Designing a minibinder against a Bullifex cyclic nucleotide-binding domain-containing protein

The target, from a cyclic nucleotide-binding domain-containing protein of Bullifex, had the sequence: MMERTFDKNNRLIDLKKGDILYVQGQECDTMFLLYTGKMGLYYNYGKDHELCLATVCEKGASLGEMGLLEGEPRNGTAVALEDSRVLEIRKDNLEEFLFAHPNGGVKMIQDLANRFKNVSIQLEESRKLLRELVDTNTVKKSKISDKFKKIADLLLDVPNDVPVDLYMSCYTRNNNNLM

The starting design was a 71-residue minibinder: MSESEIEEYKEKLKKYYEKLKKFQEKYPNDEAIKALLELYEDVVADPDAIEAGAAFFEVAVRHIELLDALQ

Predicted structure:
């Protein structure tokens, strides 16, 4: 193999359990592929309302690609859940890497779809809780009941029988505000 | 409900309010975030609504965090 440019720009990183690979909100120009070990991806890591966005344990599974592909900061904190090794891929090498490893591209798409599905399920659960809270006797009797209902409608403006995957696609595609 | 319990809910609501202010900077045109910020004042002023309001804000902020994680 004579990929000297890739070898110089693509590196293996060793992580001990508990090490942080990247932090939510950091600017990013790289993504990573898991070589060995297990990584957790978290929103609000170590804070109130911590979310596990993904647990990554398969060789070739991707990390850090979402913000990279959209030109956005890291959408979560990546933490080694056990001793791990990852391959760092720079943004400017990504197209060439995917051309050389087409199965890696398919795996990345599958990983993104699964993570989107997991968050979509949690959104549906919060939607149900918001509806239930609006229907409590305390909220119904308050003079501000209409404001609670309006906000719930603004957050949940999707029919109940719409599949979660389709709901998230419509929501993210049509809104440059929060979605 | 005691005055110390009300104050506890007010402090929790203040934390949610600060998170929503940060989200407003990122999403300045979002109608739900704007409405939540306006609702905050009404909830903290109403002892009869403060417990349900705190629960509502917790779930609403979580919902917004989930949406933000997809960006």
């Amino acid at each position: 193999m004579m990929e000297r440019t890739f070898d110089k720009n693509n590196r293996l990183i060793d992580l001990k359990k508990g090490d942080i690979l990247y932090v939510q909100g950091q600017e990013c120009d790289t993504m990573f592929l898991l070589y060995t070990g297990k990584m957790g991806l978290y929103y609000n890591y170590g804070k109130d309302h911590e979310l596990c966005l993904a647990t990554v344990c398969e060789k070739g599974a991707s990390l850090g690609e979402m913000g990279l592909l959209e030109g956005e900061p890291r959408n979560g904190t990546a933490v080694a859940l056990e001793d791990s090794r990852v391959l760092e891929i720079r943004k400017d090498n990504l197209e060439e890497f995917l051309f050389a490893h087409p199965n890696g591209g398919v795996k990345m798409i599958q990983d993104l779809a699964n993570r989107f599905k997991n968050v979509s399920i949690q959104l549906e659960e919060s939607r149900k809780l918001l509806r239930e809270l609006v229907d409590t006797n305390t909220v119904k009797k308050s003079k501000i009941s209409d404001k609670f209902k309006k906000i719930a409608d603004l957050l949940l403006d999707v029919p109940n029988d719409v599949p979660v995957d389709l709901y998230m696609s419509c929501y993210t595609r049509n809104n440059n505000n929060l979605m | 409900m005691s005055e110390s319990e009300i104050e506890e809910y007010k402090e929790k609501l203040k934390k949610y309010y600060e998170k929503l202010k940060k989200f407003q900077e990122k999403y300045p045109n979002d109608e739900a975030i704007k409405a939540l910020l306006e609702l905050y004042e009404d909830v903290v002023a109403d002892p009869d609504a403060i417990e349900a309001g705190a629960a509502f804000f917790e779930v609403a902020v979580r919902h917004i965090e989930l949406l933000d994680a997809l960006q």

The site was largely helical. Binder helix 3 lay along target Val119, Leu123, Leu130 and Leu133 and reached a more polar patch at target Tyr43, Asn44 and His49. Binder helix 2 covered target Ile144, Lys147, Phe148, Ile151 and Leu154.

All structures and binding outcomes were model predictions, and experiments might show otherwise. Each step began from the running best, and its replacements were carried forward only if predicted binding improved.

1. D42S/E58F replaced binder Asp42, which touched target Ile144 and formed a salt bridge with Lys147, and binder Glu58, which grazed target His49. The pair appeared detrimental to predicted binding. Ser42 kept the Ile144 contact and hydrogen-bonded to Lys147, while Phe58 rested against His49. Losing the charge pair may have been costly, but neither replacement was tested alone.

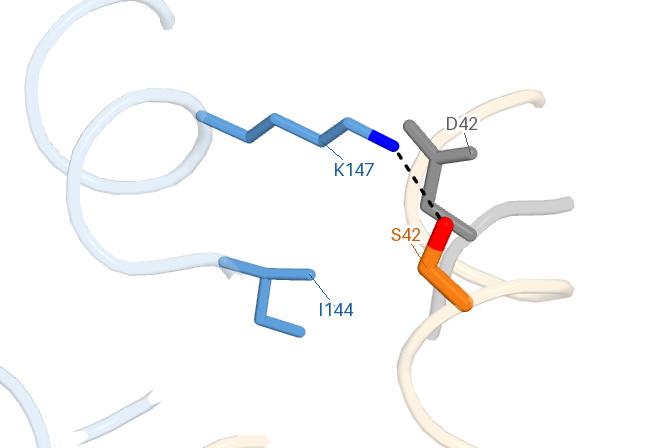
D42S beside target Ile144 and Lys147, with the old side chain gray, the new one orange and target residues blue. These views use one predicted model apiece and draw its polar contacts as dashes; the text follows the consensus of the predictions, so the two can differ.

2. E31K/F56W altered binder Glu31, which touched target Leu154, and binder Phe56, which sat among target Leu130, Val134, Phe148, Ile151 and Ala152. In the model, the variant looked neither better nor worse than the running best. Lys31 scarcely reached Leu154, and Trp56 kept Phe148 but otherwise shifted to target Leu133, Asn137, Ile144 and Ser145. The larger ring may have traded one patch for a comparable one.

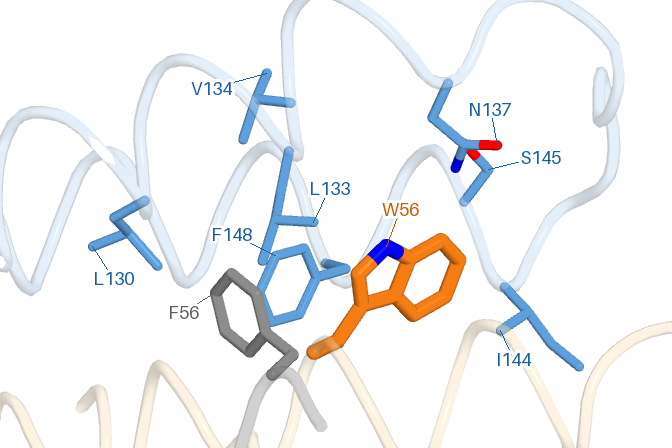
F56W with target Leu130, Leu133, Val134, Asn137, Ile144 and Phe148.

3. A35E lengthened a helix 2 alanine that touched target Ile151. Predicted binding was unchanged. Glu35 retained Ile151, reached target Leu154 and formed a salt bridge with target Lys150. An exposed charge pair often barely repays the cost of displacing water, which may explain the lack of gain.

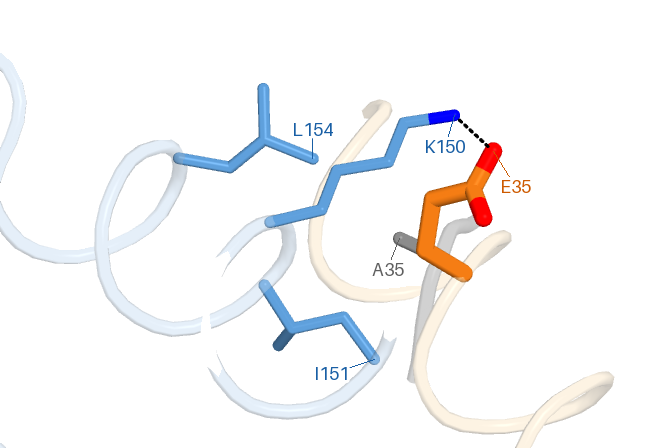
A35E with target Lys150, Ile151 and Leu154.

4. G53A added a methyl group to a helix 3 glycine at the fringe of target Phe148. The prediction classed the mutant as affinity-neutral. Ala53 remained just as peripheral, so it probably buried little extra surface.

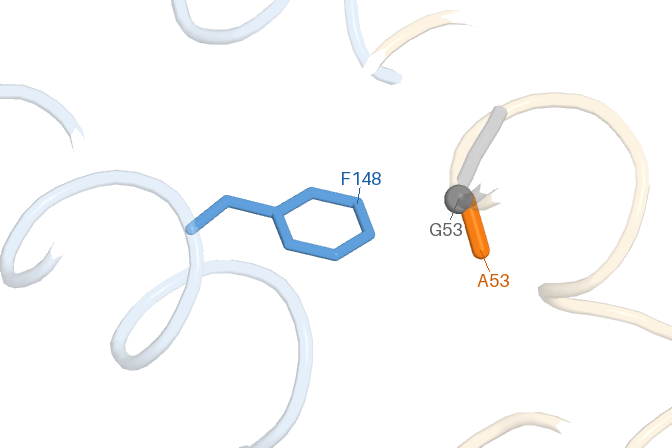
G53A near target Phe148.

5. N29F/A35Q replaced binder Asn29, a loop residue that skimmed target Asn177, and binder Ala35, which met target Ile151. The pair appeared inconsequential for computed binding. Phe29 found no lasting partner, while Gln35 lay against target Lys150, Ile151 and Leu154. As in step 3, wider contact at position 35 came without an evident gain.

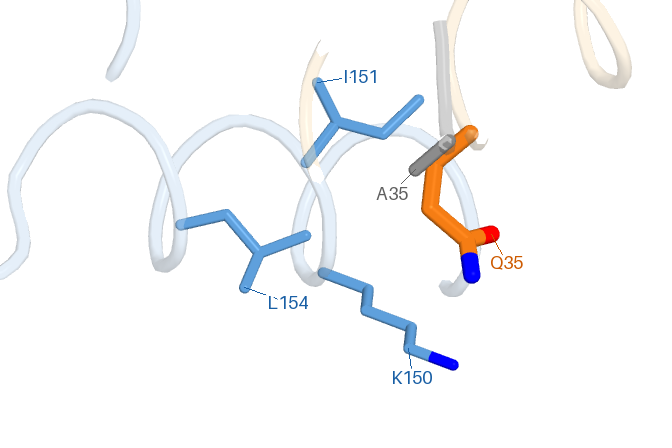
A35Q with target Lys150, Ile151 and Leu154.

6. N29Q changed only the binder asparagine near target Asn177. The modelled variant looked like neither a better nor a worse binder than the running best. Gln29 made no persistent contact, suggesting that this loop position contributed little.

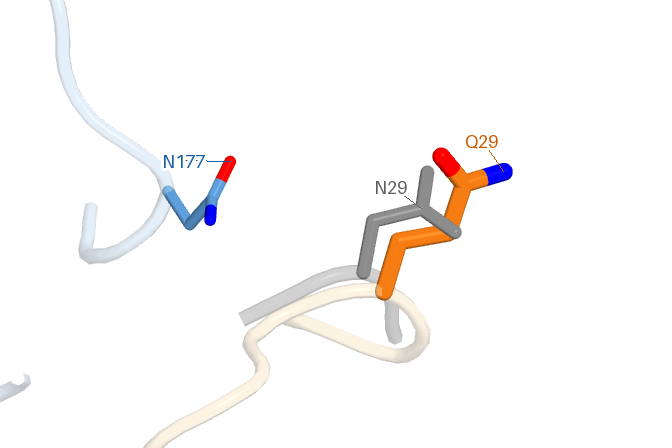
N29Q near target Asn177.

7. Y27R/H63E removed binder Tyr27, which touched target Asn177 and Leu178, and binder His63. The histidine lay among target Leu123, Leu130 and Leu155, hydrogen-bonding to Ser126 and the Leu155 backbone. Predicted binding was impaired. Arg27 had no stable target contact, and Glu63 lost those hydrogen bonds, though it kept Leu123 and paired with target Arg127. A carboxylate probably suited the leucine-rich surroundings poorly, but this step could not apportion the loss.

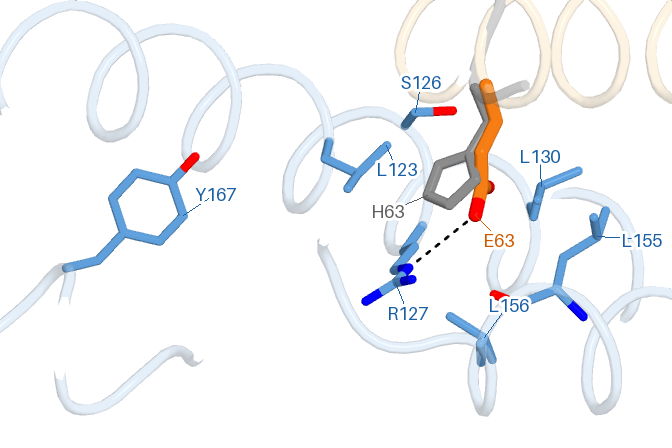
H63E with target Leu123, Ser126, Arg127, Leu130 and Leu155.

8. F56I/E58K took the binder's Phe56 ring from its hydrophobic pocket and reversed the charge of binder Glu58, at the edge of target His49. The mutant was computed to be affinity-neutral. Ile56 touched only target Val134 and Phe148, and Lys58 hardly met His49. The contacts did not explain why the reduced packing was tolerated.

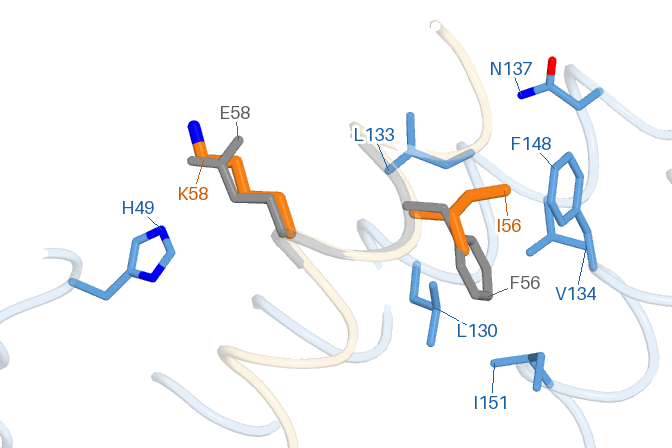
F56I/E58K with target His49, Leu130, Val134, Phe148 and Ile151.

9. A35E/E58D revisited binder Ala35, next to target Ile151, and shortened binder Glu58, which only brushed target His49. The pair appeared beneficial to predicted binding, and the variant became the running best. Glu35 again paired with target Lys150 and touched Ile151 and Leu154, while Asp58 hydrogen-bonded to His49. Since A35E alone had been neutral, E58D seemed to supply the difference, by itself or together with Glu35. The shorter side chain may have positioned its carboxylate better.

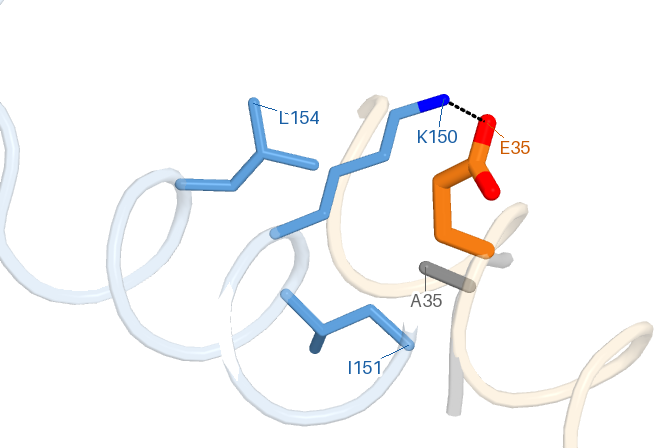
A35E beside target Lys150, Ile151 and Leu154.

10. E65W replaced a helix 3 glutamate that leaned on target Tyr43 and His49 and hydrogen-bonded to Asn44 and His49. In the prediction, the variant looked like a worse binder than the running best. Trp65 retained only packing against His49, suggesting that a bulky ring could not stand in for a hydrogen-bond acceptor here.

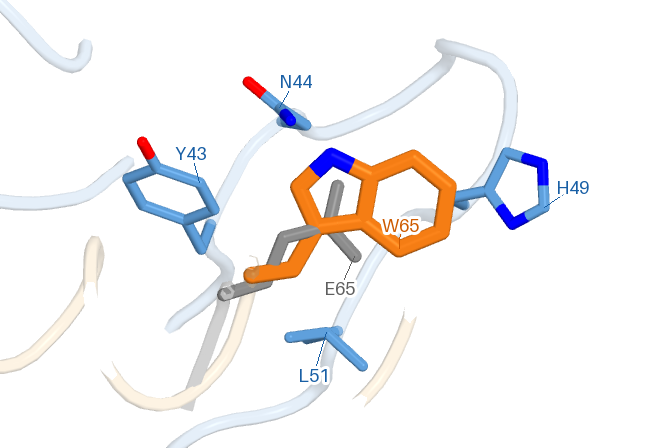
E65W with target Tyr43, Asn44, His49 and Leu51.

11. E35I/E65N changed binder Glu35, the partner of target Lys150, and binder Glu65, the partner of target Asn44 and His49. Modelled binding was unchanged. Ile35 gave up the salt bridge but lay against target Lys147, Lys150 and Ile151. Asn65 kept the target Tyr43 contact and the Asn44 hydrogen bond, perhaps preserving the useful interactions that tryptophan had lost.

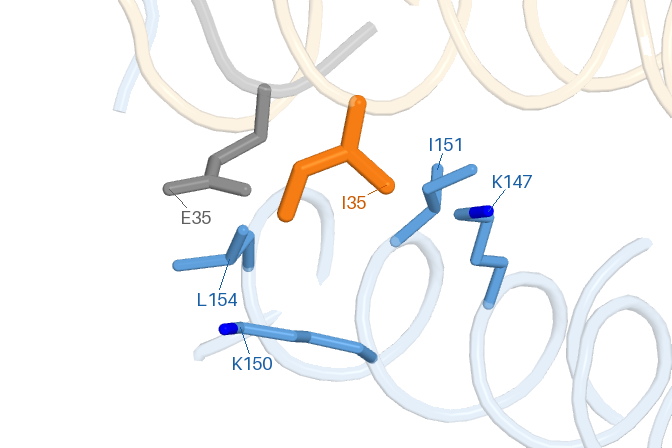
E35I with target Lys147, Lys150, Ile151 and Leu154.

12. D68L replaced a helix 3 aspartate that touched and hydrogen-bonded to target Tyr43. The prediction classed the mutant as affinity-reducing. Leu68 left Tyr43 for target Leu178, a nonpolar contact that apparently did not make up for the polar one.

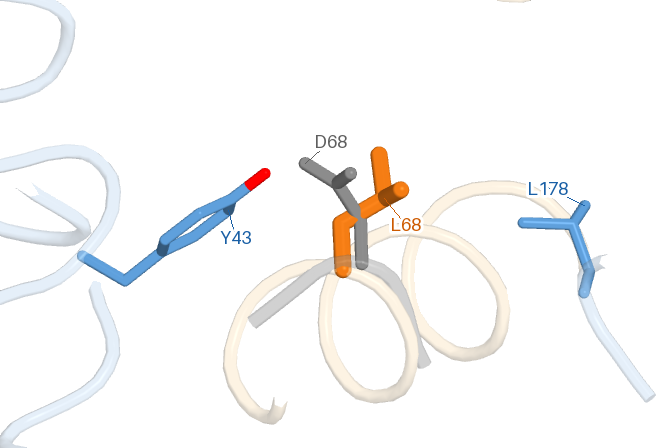
D68L with target Tyr43 and Leu178.

13. H63E, now made alone, removed the binder histidine that touched target Leu123 and Leu155 and hydrogen-bonded to Ser126. Computed binding was impaired. Glu63 still met both leucines but lost Ser126. The replacement was thus unfavorable without Y27R, probably because it sacrificed a hydrogen bond and put a charge among nonpolar side chains.

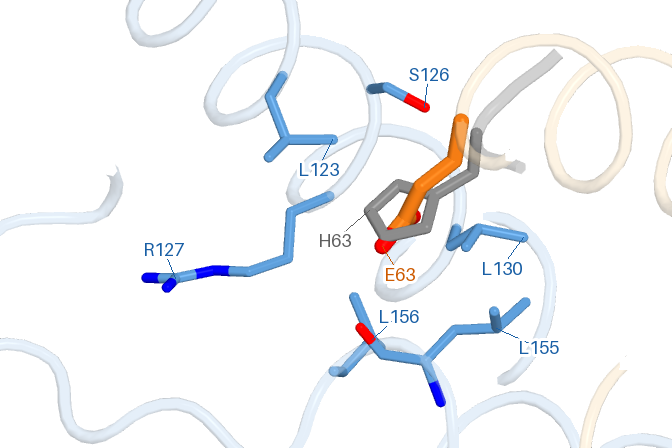
H63E beside target Leu123, Ser126, Arg127 and Leu155.

14. A52Y enlarged a helix 3 alanine that touched target loop residues Thr138 and Val139. The replacement appeared beneficial to predicted binding and joined A35E/E58D in the running best. Tyr52 fitted against target Leu133, Asn137, Val139 and Phe148 and hydrogen-bonded to the Leu133 backbone. Binder Asp46 also gained a salt bridge with target Lys141. The ring probably filled space that alanine had left open, with the hydroxyl anchoring it.

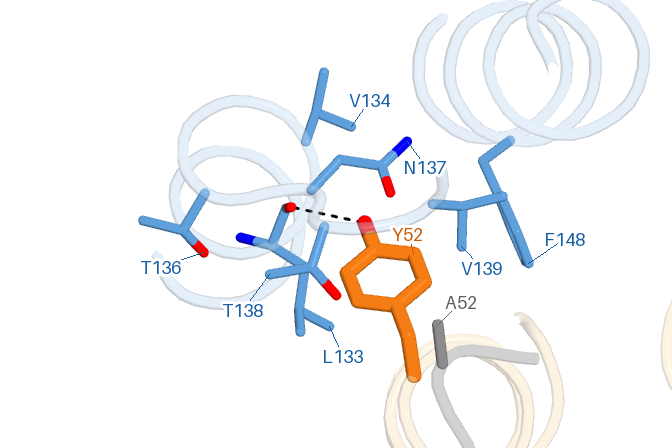
A52Y with target Leu133, Asn137, Thr138, Val139 and Phe148.

15. I64D put an acid in place of a helix 3 isoleucine resting on target Leu155. The modelled variant looked like a worse binder than the running best. Asp64 hardly reached Leu155. Binder Asp42 also lost its salt bridge to target Lys147, and binder His63 its hydrogen bond to target Ser126, so the charge may have unsettled the wider interface.

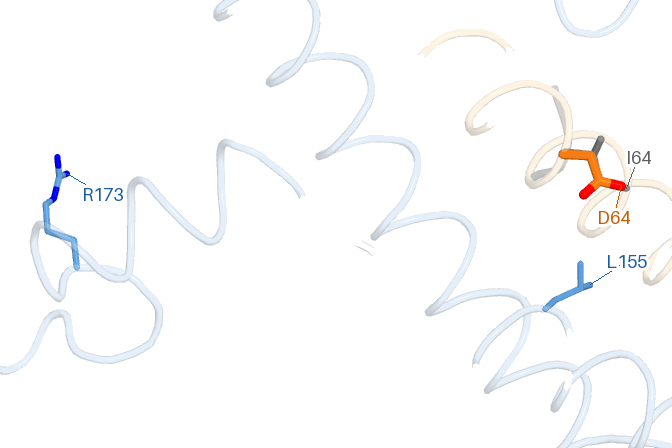
I64D with target Leu155 and Arg173.

16. E31K, this time alone, reversed the charge of the binder glutamate lying against target Leu154. Predicted binding was unchanged. Lys31 maintained the contact, presumably through its methylene groups, and the sign of the charge seemed to matter little.

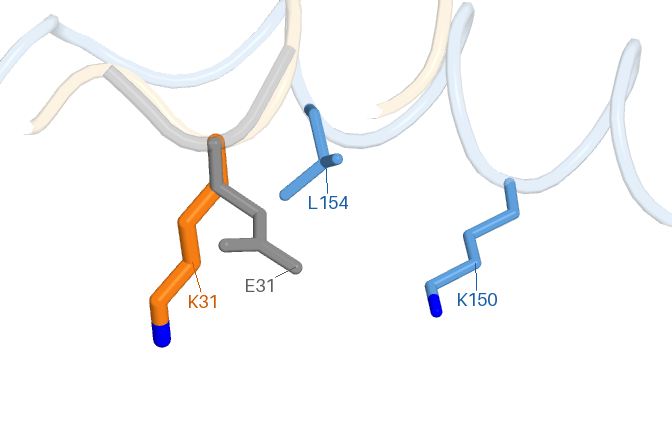
E31K with target Lys150 and Leu154.

17. V43A trimmed a helix 2 valine that touched target Phe148. The replacement appeared inconsequential for computed binding. Ala43 only grazed Phe148, and binder Ala49 lost contact with target Ile144, suggesting that both contacts were dispensable.

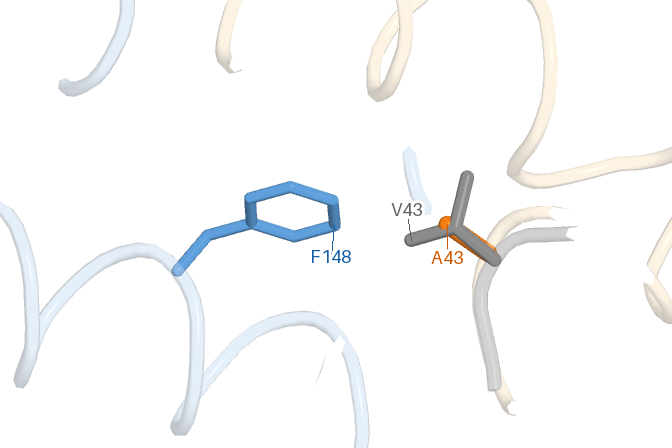
V43A near target Phe148.

The overall best design carried A35E/A52Y/E58D and was predicted to bind far better than the start. Its sequence was: MSESEIEEYKEKLKKYYEKLKKFQEKYPNDEAIKELLELYEDVVADPDAIEYGAAFFDVAVRHIELLDALQ

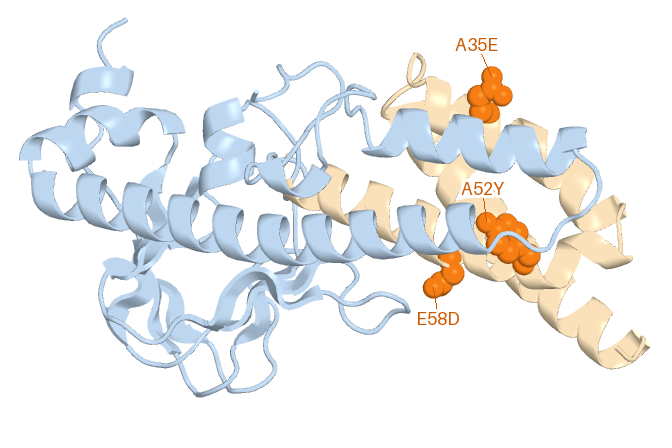
The whole final complex, with the target pale blue, the binder pale orange and the side chains changed by A35E/A52Y/E58D as orange spheres.

The predictions favored a hydrophobic binder face bordered by well-placed polar groups. The clearest gain from a single replacement came from tyrosine at binder position 52, which combined aromatic packing with a hydrogen bond to the target backbone. Binder Asp58, facing target His49, was favored in company with binder Glu35, facing target Lys150. Binder Leu39, Val59, Leu66 and Leu70 supplied nonpolar packing but were never varied, while position 56 tolerated other large hydrophobic side chains in paired replacements.

Along binder helix 3, the predictions favored keeping histidine at 63 for target Ser126, a nonpolar side chain at 64 for target Leu155, a hydrogen-bond acceptor at 65 for target Asn44, and aspartate at 68 for target Tyr43. The replacements to avoid were acids at 63 or 64, tryptophan at 65, leucine at 68 and the D42S/E58F combination. Those tried at binder positions 29, 31, 43 and 53 made little difference to predicted binding.